User: Which surface of the target does this minibinder cover? The target is a flagellar basal-body/hook protein C-terminal domain-containing protein from Haematospirillum.

Target sequence: MSDISSIAASGMKAASIKAAVEATNIANIRSGAAMPEPGKSYDGYVAQEAVFTSQPGSGVVAGVRPVTPAFVATPGAGGVAQAAPNVDLASSILSLKTAETAYKASASLLDSEREQDRTLLDTVA

Starting binder: SLEEGFESVARVAKPFLETQPSKDLKDGKKEVEVETPDSKGKESSTIFIFDKDDNLISVEKKN

The two are predicted to dock like this:
């Protein structure tokens, strides 16, 4: 029995998480808040980033952690500074394209493995 | 501008999100759910909602 399908599935999941995280960052790029007062927390959207860990024999696992710093100061209405999420649009778009490529590569590998398994199942049925 | 970012998500991410399982909603809308852990490692999901014209109208984290 091959572990290739298990590794391909983990790659698809990791790419999915990276894409979803970056898409969420882009969708929330304007979801900021008032500048926090000293000692107060930022109440806007905190951008997230995917963190990949190799698992020996099991492929990759994706975690999520907050981007630091959580916000940047931007000009607001009447010249009052506002806190905007720390999202770089160009970097996030590139990460989405990279995640799509990785997802499709893993999906192609999984499809090839399933065709081999389907042949074996037909022999038994 | 920042509005361009939301449109870019729909344009760039749409082919990827269409490879994910999706659910048809009323009024021609579609929902795509992607399992994502939160920052504490707890299992969660990110929900993308598209309208009937394939415009992205919502991205939310489901707890």

Advisor: It covers a largely nonpolar helical face from the target's Ser16 to Ala27, reaching Val64 on a strand and Tyr103 on another helix. All structures and outcomes here are computed, and none is confirmed by experiment. Substituted residues are the binder's, and the partners they touch are the target's.

User: What does V9I do? Val9, in the first helix, rests on Ala23.

Advisor: It is predicted to improve binding and is kept. Ile9 also reaches Ile26 and Leu96, so its extra carbon probably fills nonpolar space between the target's helices.

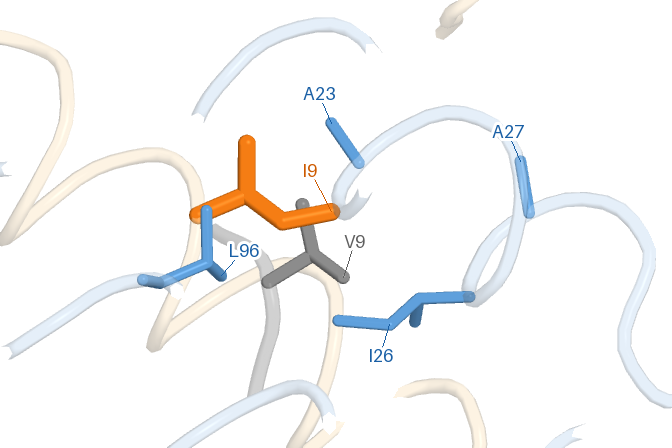
V9I beside target Ala23, Ile26 and Leu96, with the old side chain gray, the new orange and target residues blue. Dashes in these pictures mark polar contacts in a single prediction; the description keeps to bonds found in a majority of the models.

User: And T46I? Thr46, in the third strand, lies against Ala20.

Advisor: Compared with the best design so far, it is computed to be strongly unfavorable. No reliable pose emerges; perhaps this site needs the hydroxyl or cannot fit a larger group.

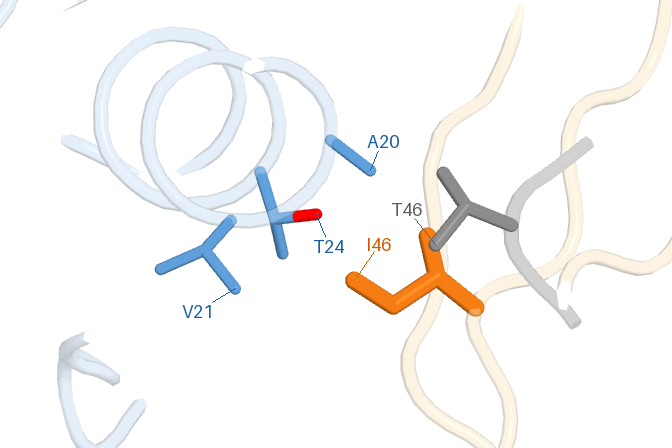
T46I with target Ala20, Val21 and Thr24.

User: How about S8E/V34I? Helical Ser8 grazes Ile93 and Leu96, and Val34, in the second strand, grazes Ala20.

Advisor: The pair is predicted to improve binding greatly, and both carry forward. Glu8 packs against Leu96 and forms a salt bridge with Lys97, though near the like-charged Glu100. Ile34 covers Ser16 and Ala20. Either could supply the gain.

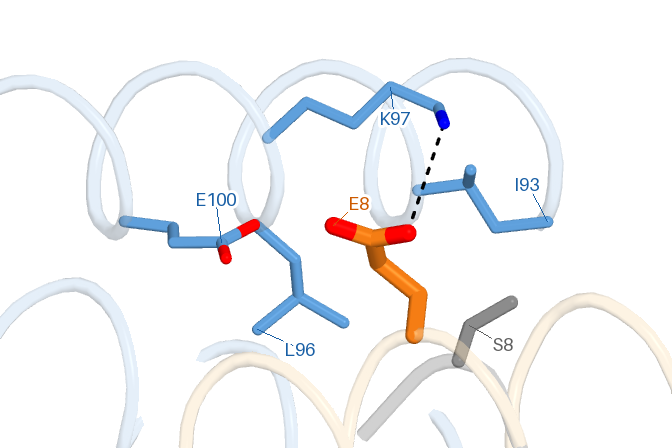
S8E with target Leu96, Lys97 and Glu100.

User: What about V12G/D38V? Helical Val12 meets Leu96 and Glu100, while the loop's Asp38 skims Val64.

Advisor: This mutant is predicted to destabilize the complex severely, leaving no dependable pose. Glycine removes packing and tends to loosen helices, although Val38 may share the blame.

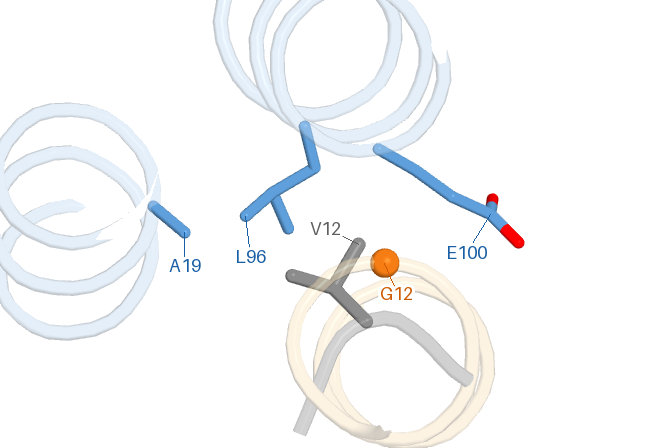
V12G with target Ala19, Leu96 and Glu100.

User: And L2W/V12M? Leu2 brushes Ile26, Ile29, Arg30 and Leu89; Val12 sits on Leu96 and Glu100.

Advisor: Together they are computed to be highly unfavorable. Trp2 hydrogen-bonds to the Ile26 backbone and touches Ile29, and Met12 adds Ala19. These contacts don't explain the loss.

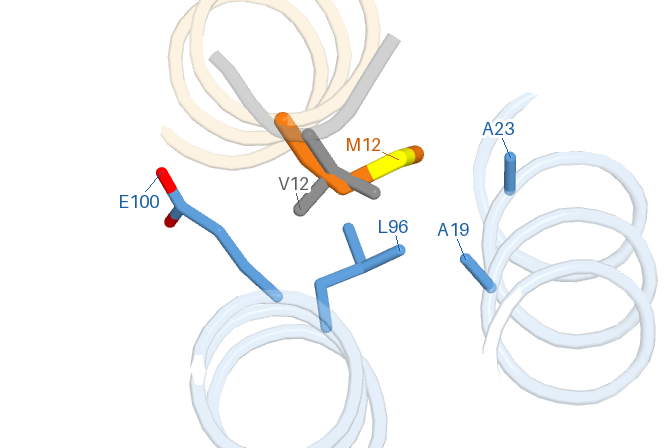
V12M with target Ala19, Leu96 and Glu100.

User: What happens with T36E/S39A, in the loop? Thr36 touches Ile17; Ser39 touches Arg65 and shares a backbone hydrogen bond with Val64.

Advisor: It is predicted to impair binding, with some doubt. Glu36 contacts Ile17 and Val64, but Ala39 loses the backbone bond, which may loosen the loop.

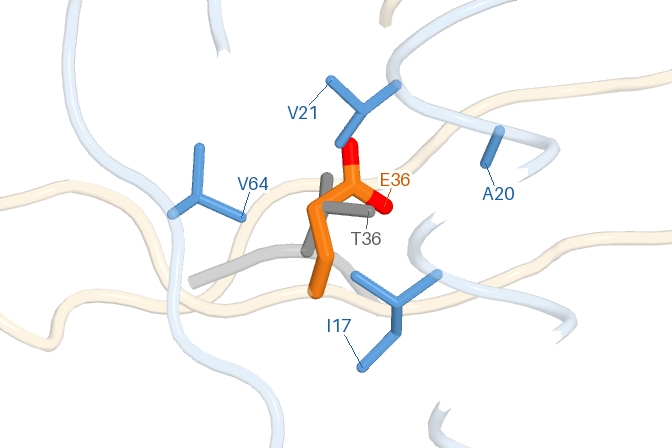
T36E with target Ile17 and Val64.

User: And Q20T/F48H? Gln20, in a loop, hydrogen-bonds to Tyr103, and Phe48, in the third strand, covers Ala20 and Ala23.

Advisor: The combination is predicted to impair binding sharply, and its placement is uncertain. Threonine may fall short of Tyr103, and polar histidine may suit the alanines poorly.

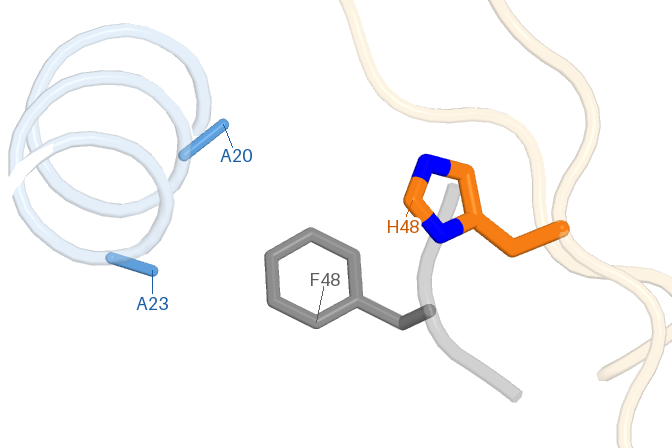
F48H laid onto the earlier pose, with target Ala20 and Ala23.

User: How does E8Q/F16Q fare? Glu8 pairs with Lys97, and helical Phe16 lies against Ser16 and Tyr103.

Advisor: It is computed to be very unfavorable, without a trustworthy pose. It removes both a charge and an aromatic ring, so the cause cannot be isolated.

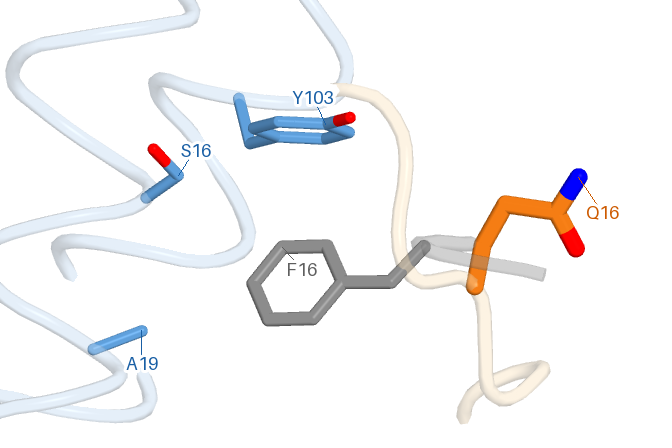
F16Q laid onto the earlier pose, with target Ser16, Ala19 and Tyr103.

User: What of E8I/D38Y? Glu8 sits by Leu96, Lys97 and Glu100, and Asp38 hardly reaches Val64.

Advisor: This pair is predicted to stabilize the complex and joins the best design so far. Ile8 gives up the salt bridge but keeps its packing on Leu96 and Lys97, and binder Arg11 now pairs with Glu100. Tyr38 hydrogen-bonds to Gln48 and spreads over Val64, Arg65 and Pro66. Less repulsion and wider coverage could both help.

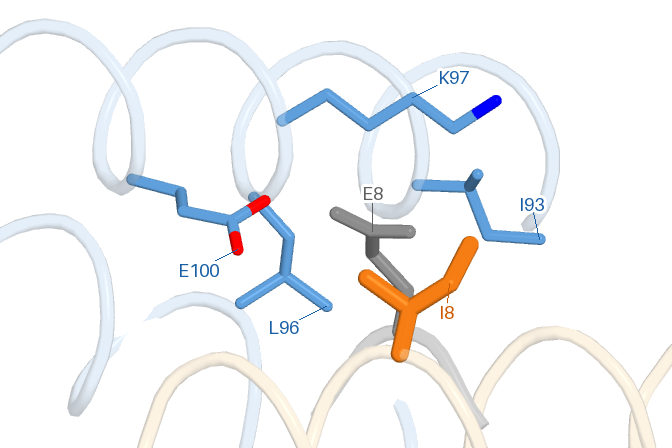
E8I with target Leu96, Lys97 and Glu100.

User: And Q20F/I34Y? Gln20 bonds to Tyr103, while Ile34 covers Ser16, Ile17 and Ala20.

Advisor: A large destabilization of the complex is predicted. The binder shifts, putting Phe20 on Ile17 and Ala20, and Tyr34 on Ala20 and Thr24. Several Tyr103 contacts vanish, suggesting the original pose cannot accommodate both rings.

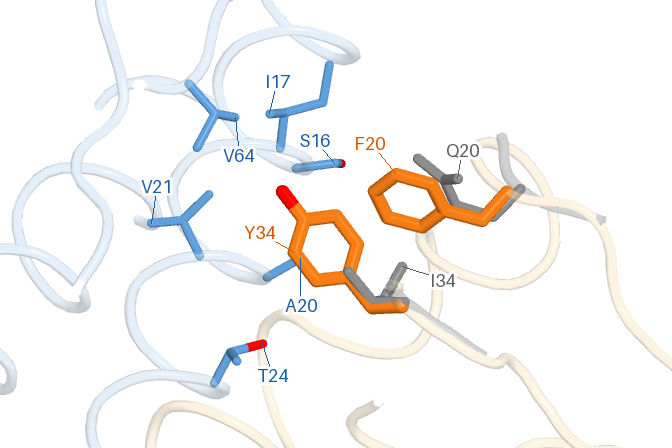
Q20F/I34Y with the old binder laid onto the new pose, near target Ile17, Ala20 and Thr24.

User: What about F16I/Q20H? Both old residues engage Tyr103, and Phe16 also meets target Ser16.

Advisor: The mutant is computed to be unfavorable. Both replacements only graze Tyr103, so lost ring packing and the missing hydrogen bond are plausible causes.

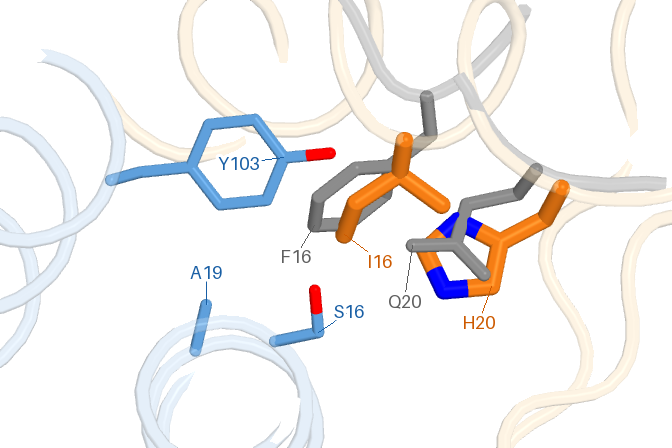
F16I/Q20H with target Ser16 and Tyr103.

User: And T46V/V59M? Thr46 now hydrogen-bonds to Thr24 and the Ala20 backbone; Val59, in the fourth strand, touches Ala23 and Ala27.

Advisor: They are predicted to impair binding. Val46 still rests on Ala20 but cannot make those bonds, a likely cost. Met59 trades Ala27 for Thr24, and binder Tyr38 loses its bond to Gln48.

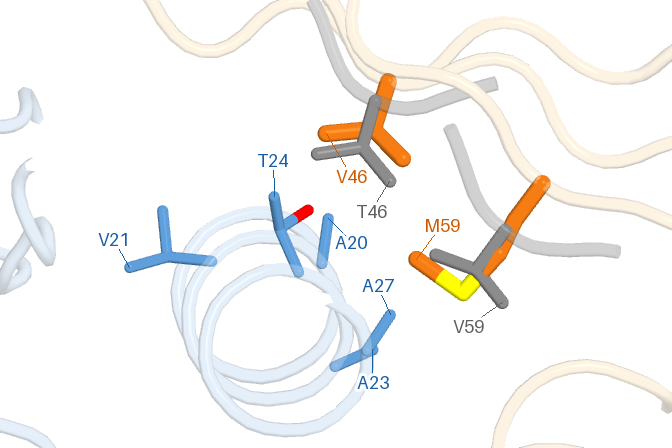
T46V/V59M with target Ala20, Ala23, Thr24 and Ala27.

User: How about I9V/P37F? Ile9 contacts Ala23 and Ile26, and the loop's Pro37 shares a backbone hydrogen bond with Val64.

Advisor: This is predicted to destabilize the complex. Val9 keeps both partners, though with less bulk. Phe37 touches Val64, but the backbone bonds from binder positions 37 and 39 disappear, so proline may shape this loop.

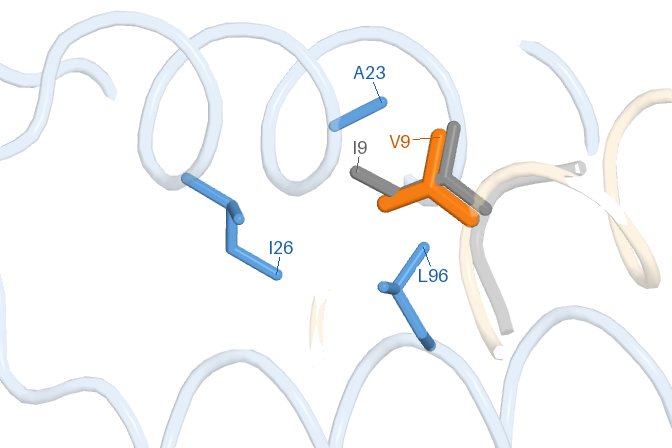
I9V with target Ala23, Ile26 and Leu96.

User: And S1L/T46W? Terminal Ser1 skims Leu89 and Ile93, and Thr46 bonds to Ala20 and Thr24.

Advisor: Binding is predicted to be greatly impaired, and no convincing pose forms. Tryptophan probably crowds the site and forfeits the hydroxyl's bonds, though Leu1's share is unknown.

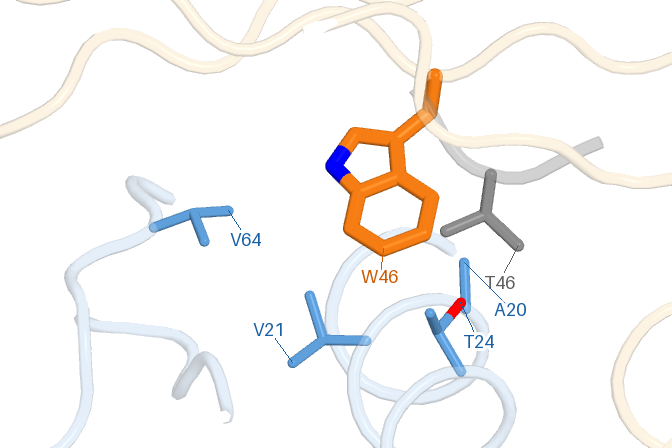
T46W with target Ala20, Val21 and Thr24.

User: What does S1D/I34V do? Ser1 lightly meets Leu89 and Ile93; Ile34 spans Ser16, Ile17 and Ala20.

Advisor: It is computed to be strongly unfavorable. Asp1 remains peripheral, while Val34 makes no lasting contact, making the shorter side chain the likelier cause.

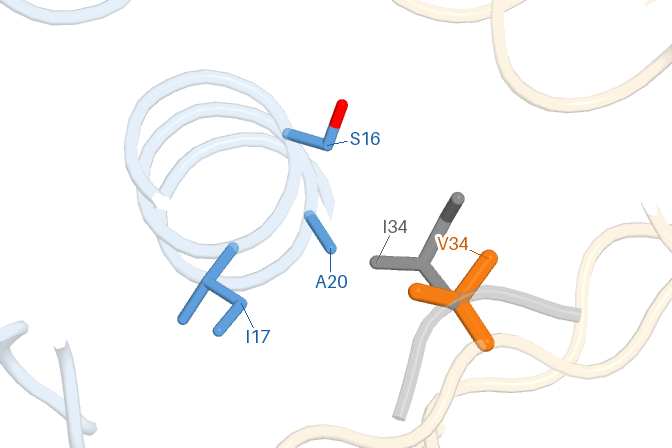
I34V with target Ser16, Ile17 and Ala20.

User: And I34A alone, at that same patch?

Advisor: It is predicted to destabilize the complex drastically. No credible pose remains, suggesting that Ile34's nonpolar bulk helps seat the binder.

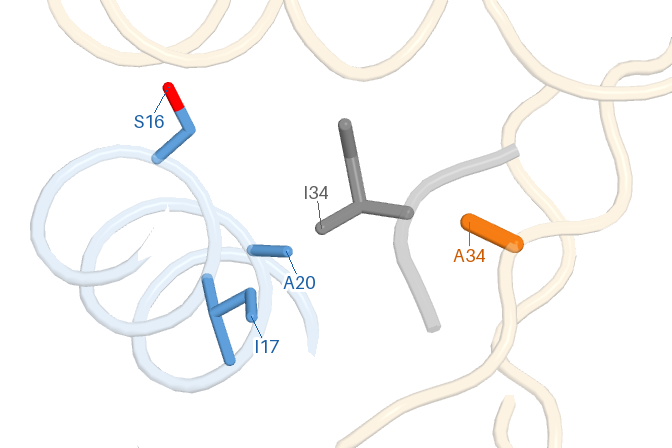
I34A with target Ser16, Ile17 and Ala20.

User: What about I34L/Y38D? Ile34 covers that patch, and Tyr38 engages Gln48 and Val64 through Pro66.

Advisor: The pair is predicted to impair binding heavily. Leu34 retains only Ser16, and Asp38 just brushes Val64. Leucine's different branching and the missing ring may both matter.

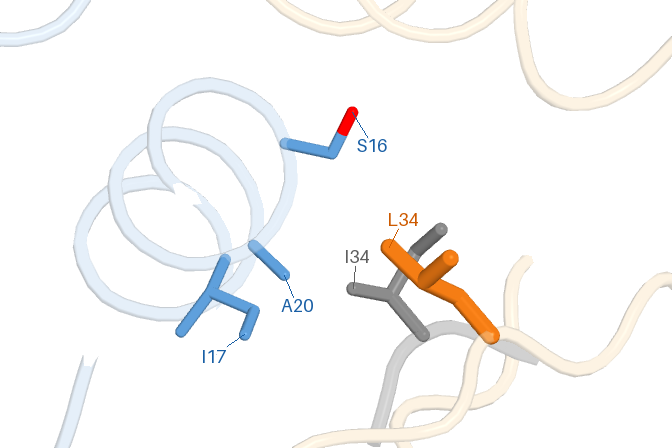
I34L with target Ser16, Ile17 and Ala20.

User: And F48L? Phe48 lies over Ala20 and Ala23.

Advisor: That substitution is computed to be very unfavorable. Leu48 finds no consistent partner, so reaching these small alanines seems to take a broad nonpolar ring.

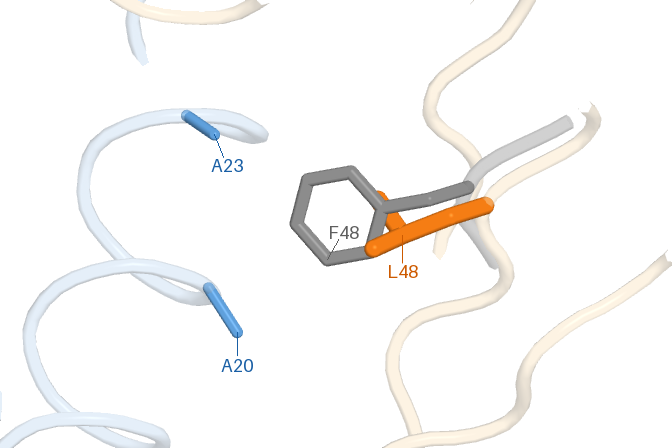
F48L with target Ala20 and Ala23.

User: How does I9Y/V12N fare? Ile9 meets Ala23 and Ile26, and Val12 touches Glu100.

Advisor: It is predicted to destabilize the complex substantially. The binder moves, with Tyr9 on Ala23 and Ala27 and Asn12 on Ile93, and binder Arg11 loses its salt bridge. Tyrosine may be too bulky here, or asparagine too polar.

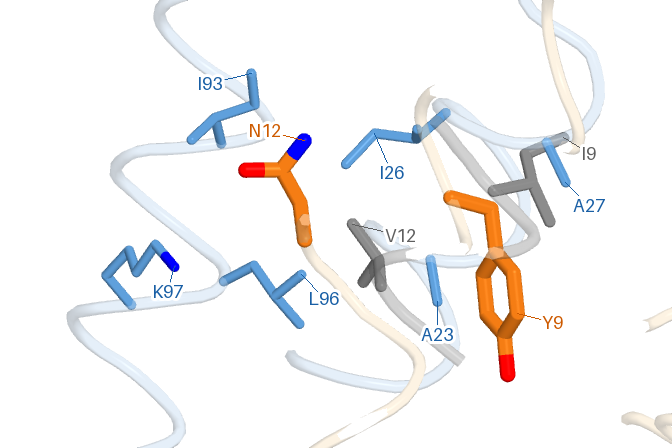
I9Y/V12N with the old binder laid onto the new pose, near target Ala23, Ala27 and Ile93.

User: Which design is best overall, and what does this target want?

Advisor: It is the one carrying S8I/V9I/V34I/D38Y, predicted to bind far better than the start: SLEEGFEIIARVAKPFLETQPSKDLKDGKKEVEIETPYSKGKESSTIFIFDKDDNLISVEKKN

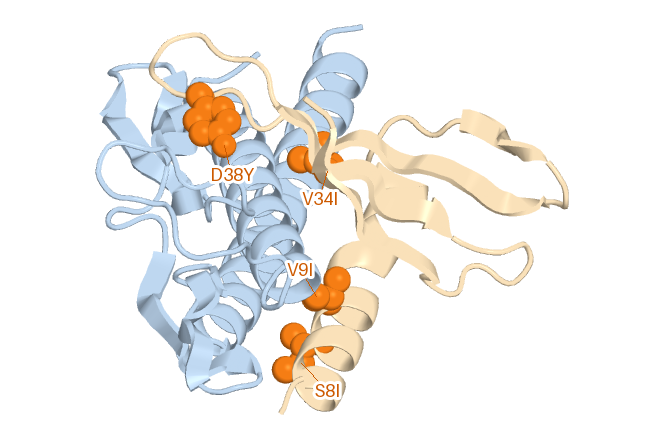
The final complex, with the target pale blue, the binder pale orange and changed side chains as orange spheres.

The predictions favor closely fitted nonpolar side chains over the target's alanine-rich helix: binder Ile9 on Ala23 and Ile26, Ile34 on Ser16, Ile17 and Ala20, and Phe48 on Ala20 and Ala23. Alongside them, they favor a small hydroxyl-bearing Thr46, bonded to Ala20 and Thr24. These positions have the clearest support, from single substitutions.

Evidence from paired substitutions favors binder Ile8, Val12, Phe16 and Gln20 along the target's Leu96 to Tyr103, and a binder loop with Pro37, Tyr38 and Ser39 against the Val64 strand. The predictions argue against shrinking Ile34 or Phe48, making position 46 nonpolar, or disturbing the loop's backbone bonds, and more tentatively against large rings at positions 9, 20 and 34.